# Nanobody replacements against a STAS domain-containing protein

The target is a STAS domain-containing protein from Beijerinckiaceae.

Target sequence: MGETQGNTAPSNRAQEPRRARIVELPAALDLKAAAPLVAELLACRGDELLVDASRVERLGGQCLQALMSAAMTWKADELPLAIVDASQDFIDGLRRFGVALEDLTDRDFTK

Starting nanobody, numbered sequentially along the chain: EVQLVESGGGLVQAGGSLRLSCVASGIILRDKGQAWYRQPPGNERDWVATIYKEHTIYADSVKGRFTVSRDNAKNTLYLQMNSLEPEDTATYYCWDEYYNIWGQGTLVTVSS

Predicted starting complex, target first:
């Protein structure tokens, strides 16, 4: 019974089912946050993704690049990615870079 | 003990409706992410729908037909399934993202 856990199973096709992932963005999406953000997004690749931007107070260019790259990647994978609860600071950050929230999120996915 | 328990599955004719429930104990569902998955006979488990806070997200195959919801006072997740098709036949599982736990599943069979 206890030997059926997916995390200890041999590398086979029935390892762990795909599951929707939820990533909560930190308040500071600055230069220091860029590498951890990329790593976290890559760890979610292959799964449906919901990104909570409610805590964001600062949005830097490298973190925005990571999010834009993720949006393109999920679209190419034909998997949904949505940004939810975007804080005003996040929205203002996007505006400063000339990016619309719609460029990052699938409207049909979040309806 | 922490667990999720699905119920409400059964046999239904194509075009019919069912409402699945997933009762959580030992954890609180509010403000966390939950999802429904389904596993058709002999196939891999597929994502169906996710709810996070008040946001809902659906697989294309069920959009417009299924509705996920949560009653925080009852600590219960729901999946309302309308306009059911034989291809919806599967064991349906609920899942909590924060604790990464699964329910035991409830079988839905849609007959033509």
């Amino acid at each position: 019974m206890g030997e059926t856990q997916g995390n200890t199973a041999p590398s086979n096709r029935a390892q762990e089912p795909r599951r929707a992932r939820i990533v909560e963005l930190p308040a500071a999406l600055d230069l220091k946050a860029a590498a951890p953000l990329v790593a976290e997004l890559l760890a979610c690749r292959g799964d449906e993704l919901l990104v909570d931007a409610s805590r964001v107070e600062r949005l830097g260019g490298q973190c925005l690049q990571a999010l834009m790259s993720a949006a393109m990647t999920w679209k190419a994978d034909e998997l949904p990615l949505a940004i939810v609860d975007a804080s005003q600071d996040f929205i203002d950050g996007l505006r400063r870079f000339g990016v619309a929230l719609e460029d990052l999120t699938d409207r049909d996915f979040t309806k | 003990e922490v667990q999720l328990v699905e119920s409400g599955g059964g046999l239904v004719q194509a075009g019919g409706s069912l409402r699945l429930s997933c009762v959580a104990s030992g954890i609180i569902l509010r403000d966390k992410g939950q999802a429904w998955y389904r596993q058709p006979p002999g196939n891999e488990r597929d994502w169906v729908a996710t709810i996070y806070k008040e946001h809902t997200i659906y697989a294309d195959s069920v959009k417009g037909r299924f509705t996920v919801s949560r009653d925080n006072a009852k600590n219960t997740l729901y999946l309302q399934m309308n306009s059911l098709e034989p291809e919806d036949t599967a064991t349906y599982y609920c899942w909590d993202e924060y604790y990464n736990i699964w329910g035991q599943g409830t079988l839905v069979t849609v007959s033509s």

All structures and changes in binding described here are predictions, not measurements.

## Round 1

What do K53->F and I57->H in CDR2 do to the starting design?

They are predicted to be harmful, so the start remains the incumbent. The nanobody's K53 forms salt bridges with target D52 and D85, while I57 rests against target L50 and F109. The variant has no reliable pose, and either lost charge or added polarity could be responsible.

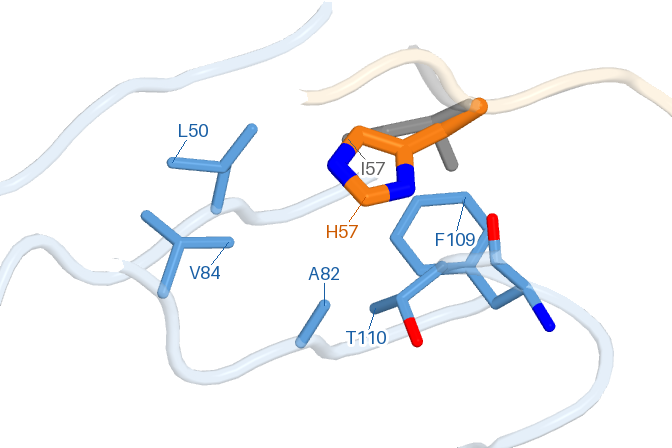
I57->H overlaid on the earlier pose near target L50 and F109, with the old side chain gray, the new one orange and target residues blue. Each close-up shows one of several predicted models, with close polar atoms joined by dashes; the text follows the consensus of the predictions, so the two can differ.

## Round 2

How do K53->V and T56->L in CDR2 fare?

The pair scores below the incumbent, with no dependable pose. T56 only grazes target T110 and K111, so the likelier cause is that valine cannot replace K53's salt bridges.

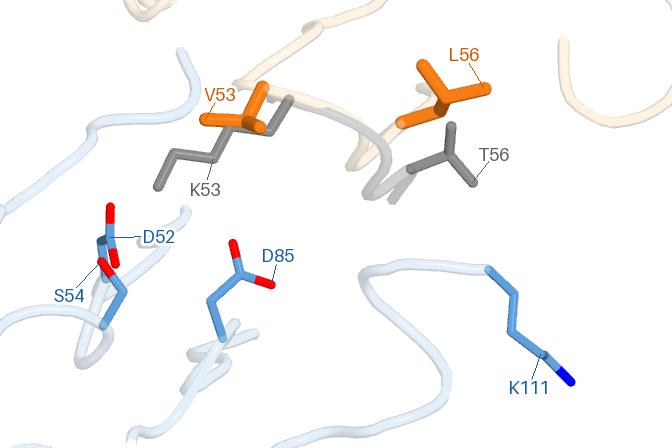
K53->V and T56->L with target D52, S54, D85 and K111.

## Round 3

What follows from Y52->R alone in CDR2?

Predicted affinity decreases. The nanobody's Y52 lies against target I22, L50, D52 and V84 and hydrogen-bonds to target E24 and D52. Arginine could pair with those acids, yet no convincing pose emerges, suggesting that the ring's fit matters.

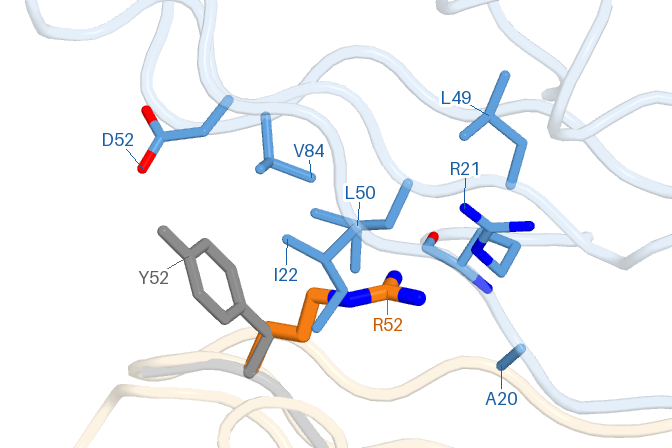
Y52->R overlaid on the earlier pose near target I22, L50 and D52.

## Round 4

What about Y52->L with E97->I in CDR3?

This variant is less likely to bind, by the model, and its pose is uncertain. Leucine is hydrophobic but cannot make tyrosine's hydrogen bonds. E97's contact with target I22 is also at stake, so the blame cannot be assigned.

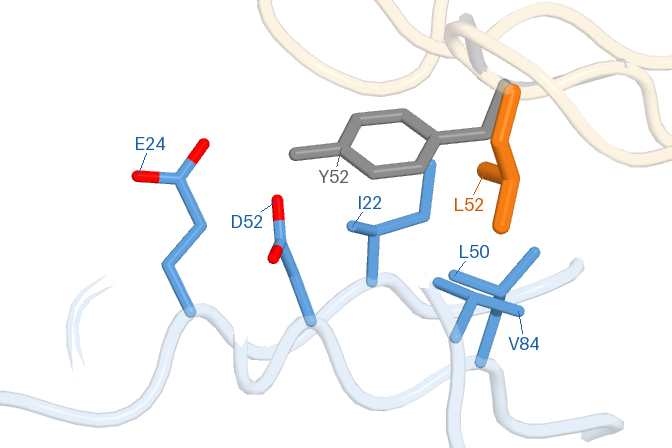
Y52->L overlaid on the earlier pose near target I22, E24 and D52.

## Round 5

How does Y52->R fare alongside Y58->R in CDR2?

It scores below the incumbent, without a settled pose. Y58 only brushes target F109, and Y52->R is unfavorable even alone.

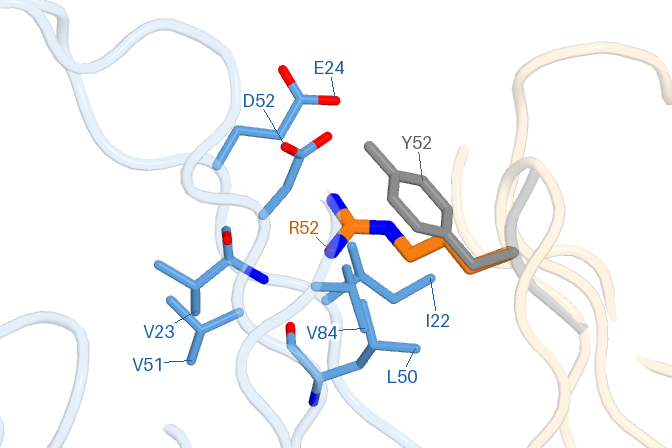
Y52->R overlaid on the earlier pose near target E24, L50 and D52.

## Round 6

What does E97->L alone do in CDR3?

Predicted affinity increases, and this design becomes the incumbent. Glutamate touches target I22, whereas leucine touches both A20 and I22. An uncharged side chain probably suits these nonpolar neighbors better than an acid.

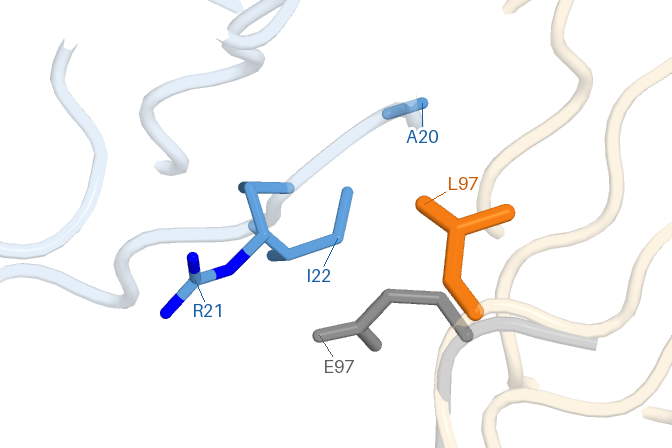
E97->L with target A20, R21 and I22.

## Round 7

What happens with I57->L in CDR2 and N100->D in CDR3?

The pair is predicted to be very harmful. I57 sits against target L50 and F109, and N100 skims target R19. Leucine is a mild change and aspartate might attract arginine, yet no reliable pose results. The contacts do not explain this.

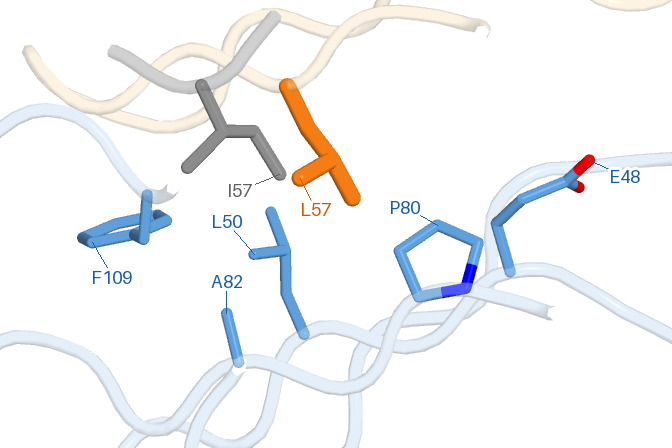
I57->L with target L50, A82 and F109.

## Round 8

How do T50->N and I57->Y in CDR2 compare with the incumbent?

They score far below it and leave the pose unresolved. The nanobody's T50 hardly reaches target A20. Tyrosine may crowd target L50 and F109, though asparagine could also contribute.

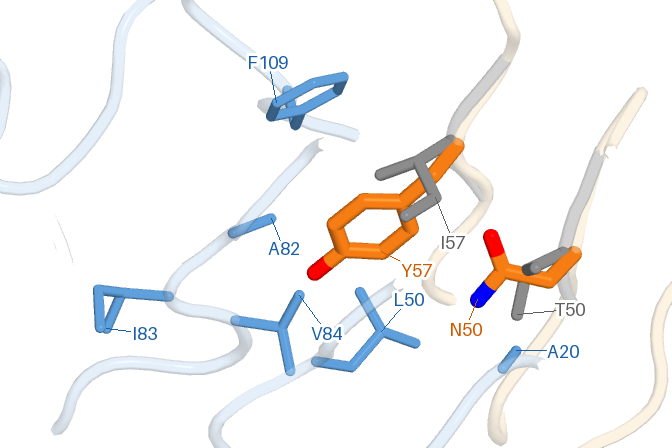
I57->Y and T50->N overlaid on the earlier pose near target A20, L50 and F109.

## Round 9

What does Y52->R do with L97 in place?

Predicted affinity decreases sharply, and no dependable pose forms. Losing tyrosine's packing and its hydrogen bonds to target E24 and D52 appears costly here too.

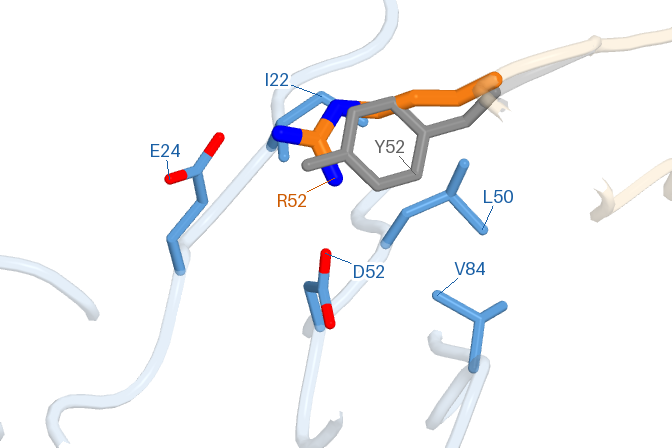
Y52->R overlaid on the earlier pose near target I22, E24 and D52.

## Round 10

What comes of E54->K in CDR2 with N100->W in CDR3?

The pair is predicted to be helpful and joins L97 in the incumbent. The nanobody's position 54 has no lasting target contact before or after. Where N100 grazes target R19, tryptophan lies against R19 and R21, and aromatic rings often pair well with arginine.

The pose also shifts: the nanobody's Y37 reaches target E48, W95 hydrogen-bonds to the backbone of target A20, and Y52 loses its bond to target E24. Tryptophan is the more visible contributor, but neither replacement is tested alone.

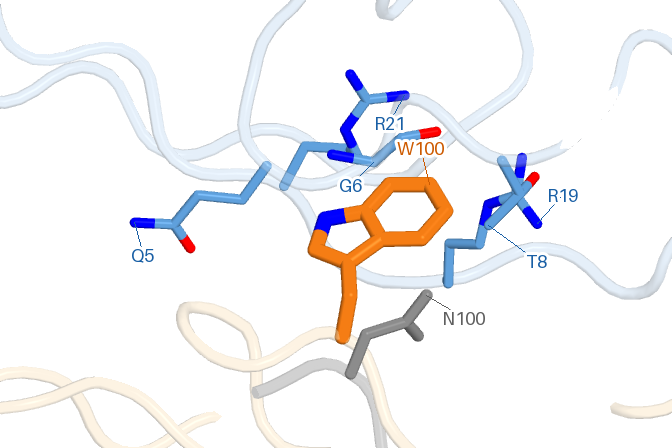
N100->W with target R19 and R21.

## Round 11

What does W100->Y change in CDR3?

It is predicted to be harmless but no better, so W100 stays. Tyrosine trades packing against target R19 and R21 for a hydrogen bond to R21, apparently an even exchange.

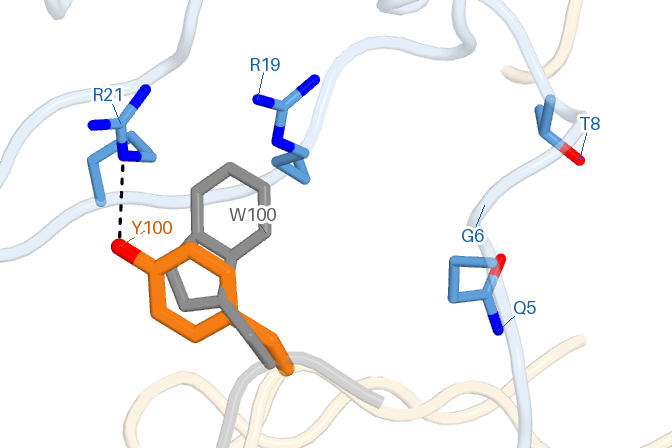
W100->Y with target R19 and R21.

## Round 12

How does I57->L fare with W100->D?

The variant is much less likely to bind, by the model, and lacks a credible pose. Aspartate removes the ring lying against target R19 and R21. As in round 7, its effect cannot be separated from leucine's.

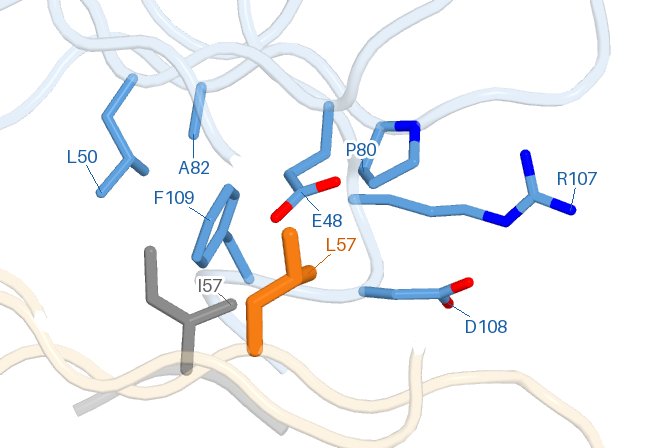
I57->L with target L50, A82 and F109.

## Round 13

What results from K53->Y with L97->Y?

Predicted affinity decreases steeply, with no reliable pose. Tyrosine cannot make K53's salt bridges to target D52 and D85, and it may be too bulky where L97 meets target A20, R21 and I22.

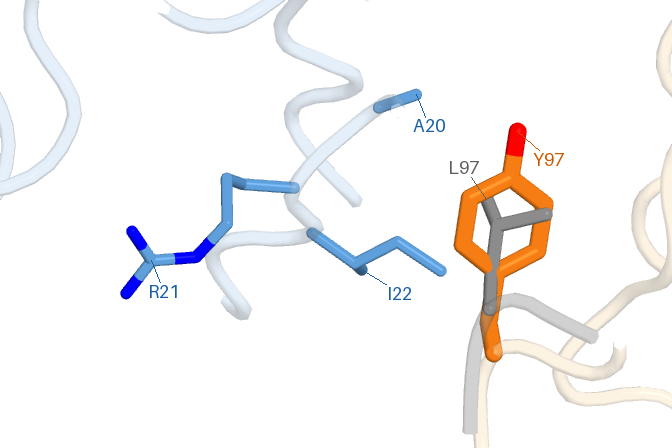
L97->Y with target A20, R21 and I22.

## Round 14

What about T50->V in CDR2 with Y98->E in CDR3?

Predicted affinity is essentially unchanged, and the incumbent stays. Valine resembles threonine in shape and keeps its contact with target L50, while neither residue at 98 steadily touches the target. Elsewhere, the nanobody's D46 nears the like-charged target E48, and W95 stops packing against target A20.

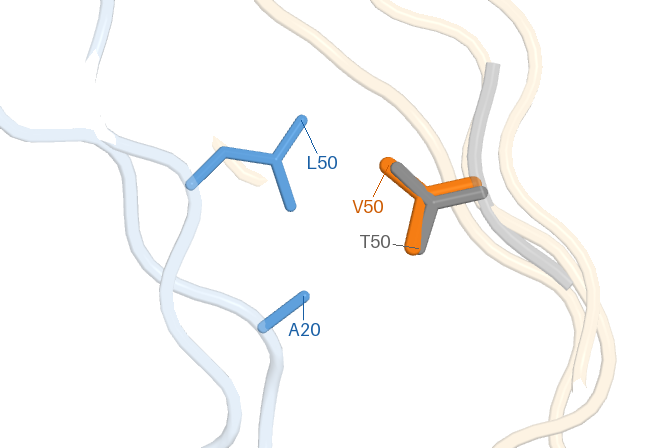
T50->V with target A20 and L50.

## Round 15

How do H55->Y in CDR2 and W100->D fare together?

They score far below the incumbent, and the pose is uncertain. H55 rests on target V84 and D85 and hydrogen-bonds to D85, an arrangement a larger ring may disturb. However, D100 also appears in the large predicted losses of rounds 7 and 12, making it a suspect.

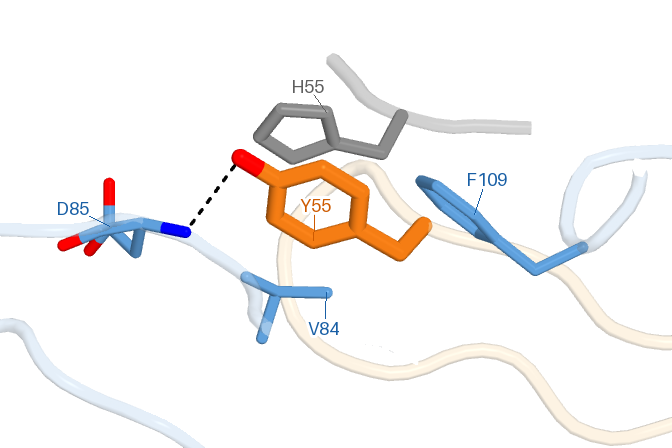
H55->Y with target V84, D85 and F109.

## Round 16

What happens when I57->L accompanies L97->R?

Predicted affinity increases greatly, and both replacements enter the incumbent. L57 keeps isoleucine's contacts with target L50 and F109 and adds T110. R97 gives up leucine's contacts with target A20 and R21 but still lies against I22 and hydrogen-bonds to its backbone. Arginine's long stem and polar tip can serve both roles.

The pose shifts, and the nanobody's K32 gains a salt bridge with target E24. Framework Y37 moves its packing from target R18 and R19 to P17, gaining a backbone hydrogen bond at R18 and losing one at A20. Neither replacement can take sole credit, but leucine's presence here points further toward D100 as the earlier problem.

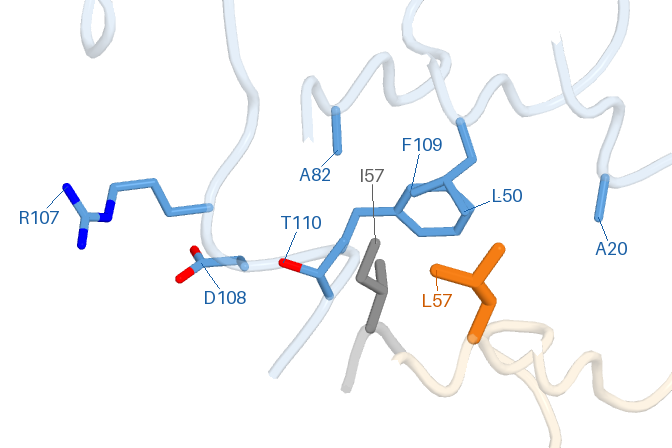
I57->L with target L50, F109 and T110.

## Round 17

What do T50->N and Y52->D do in CDR2?

They are predicted to be very harmful, leaving no dependable pose. T50 now only skims target A20 and I22, while Y52 again hydrogen-bonds to target E24 and D52. Aspartate removes the ring and probably repels those acids, although asparagine may share the blame.

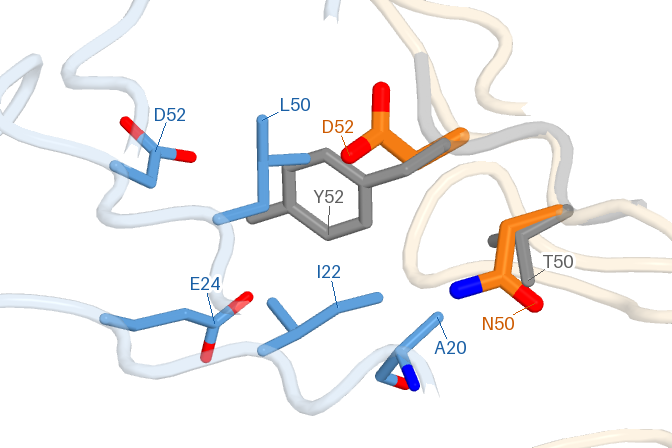
Y52->D and T50->N overlaid on the earlier pose near target I22, E24 and D52.

## Round 18

How does Y52->R fare with Y98->E?

The pair scores far below the incumbent, with an unresolved pose. Y98 has no lasting target contact, and E98 appears tolerated in round 14. That points to the loss of Y52's packing against target I22, L50 and D52 and of its hydrogen bonds.

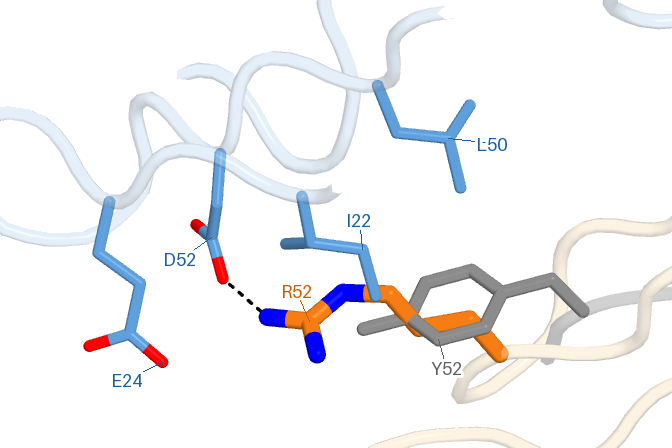
Y52->R with target I22, E24, L50 and D52.

## What this target wants

The best design comes from round 16 and carries E54->K, I57->L, E97->R and N100->W. It scores far above the start, and its interface is predicted with confidence.

Final sequence: EVQLVESGGGLVQAGGSLRLSCVASGIILRDKGQAWYRQPPGNERDWVATIYKKHTLYADSVKGRFTVSRDNAKNTLYLQMNSLEPEDTATYYCWDRYYWIWGQGTLVTVSS

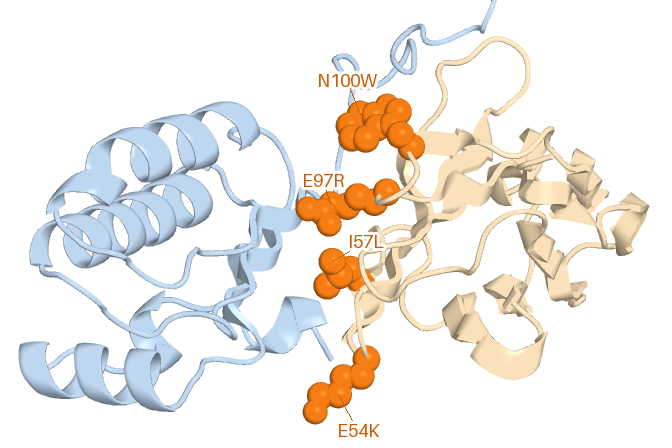
The final complex, with the target pale blue, the nanobody pale orange and side chains that differ from the start as orange spheres.

The predictions favor a CDR2 that matches the target's mix of hydrophobic and acidic residues. Tyrosine at nanobody position 52 covers target I22 and L50 while hydrogen-bonding to E24 and D52. K53 and H55 engage target D85, and an aliphatic side chain at 57 meets target L50 and F109.

In CDR3, position 97 favors a side chain that packs against target I22 without a negative charge, with arginine also bonding to the backbone. Position 100 accepts tryptophan or tyrosine, and in the final pose W100 lies against target R13, Q15 and E16. The nanobody's Y37, W47, W95 and W102, never varied, add aromatic contacts along target P17 to A20.

The predictions argue most clearly against replacing Y52. On evidence from paired replacements only, they also disfavor removing K53's charge, or placing asparagine at 50, histidine or tyrosine at 57, or aspartate at 100.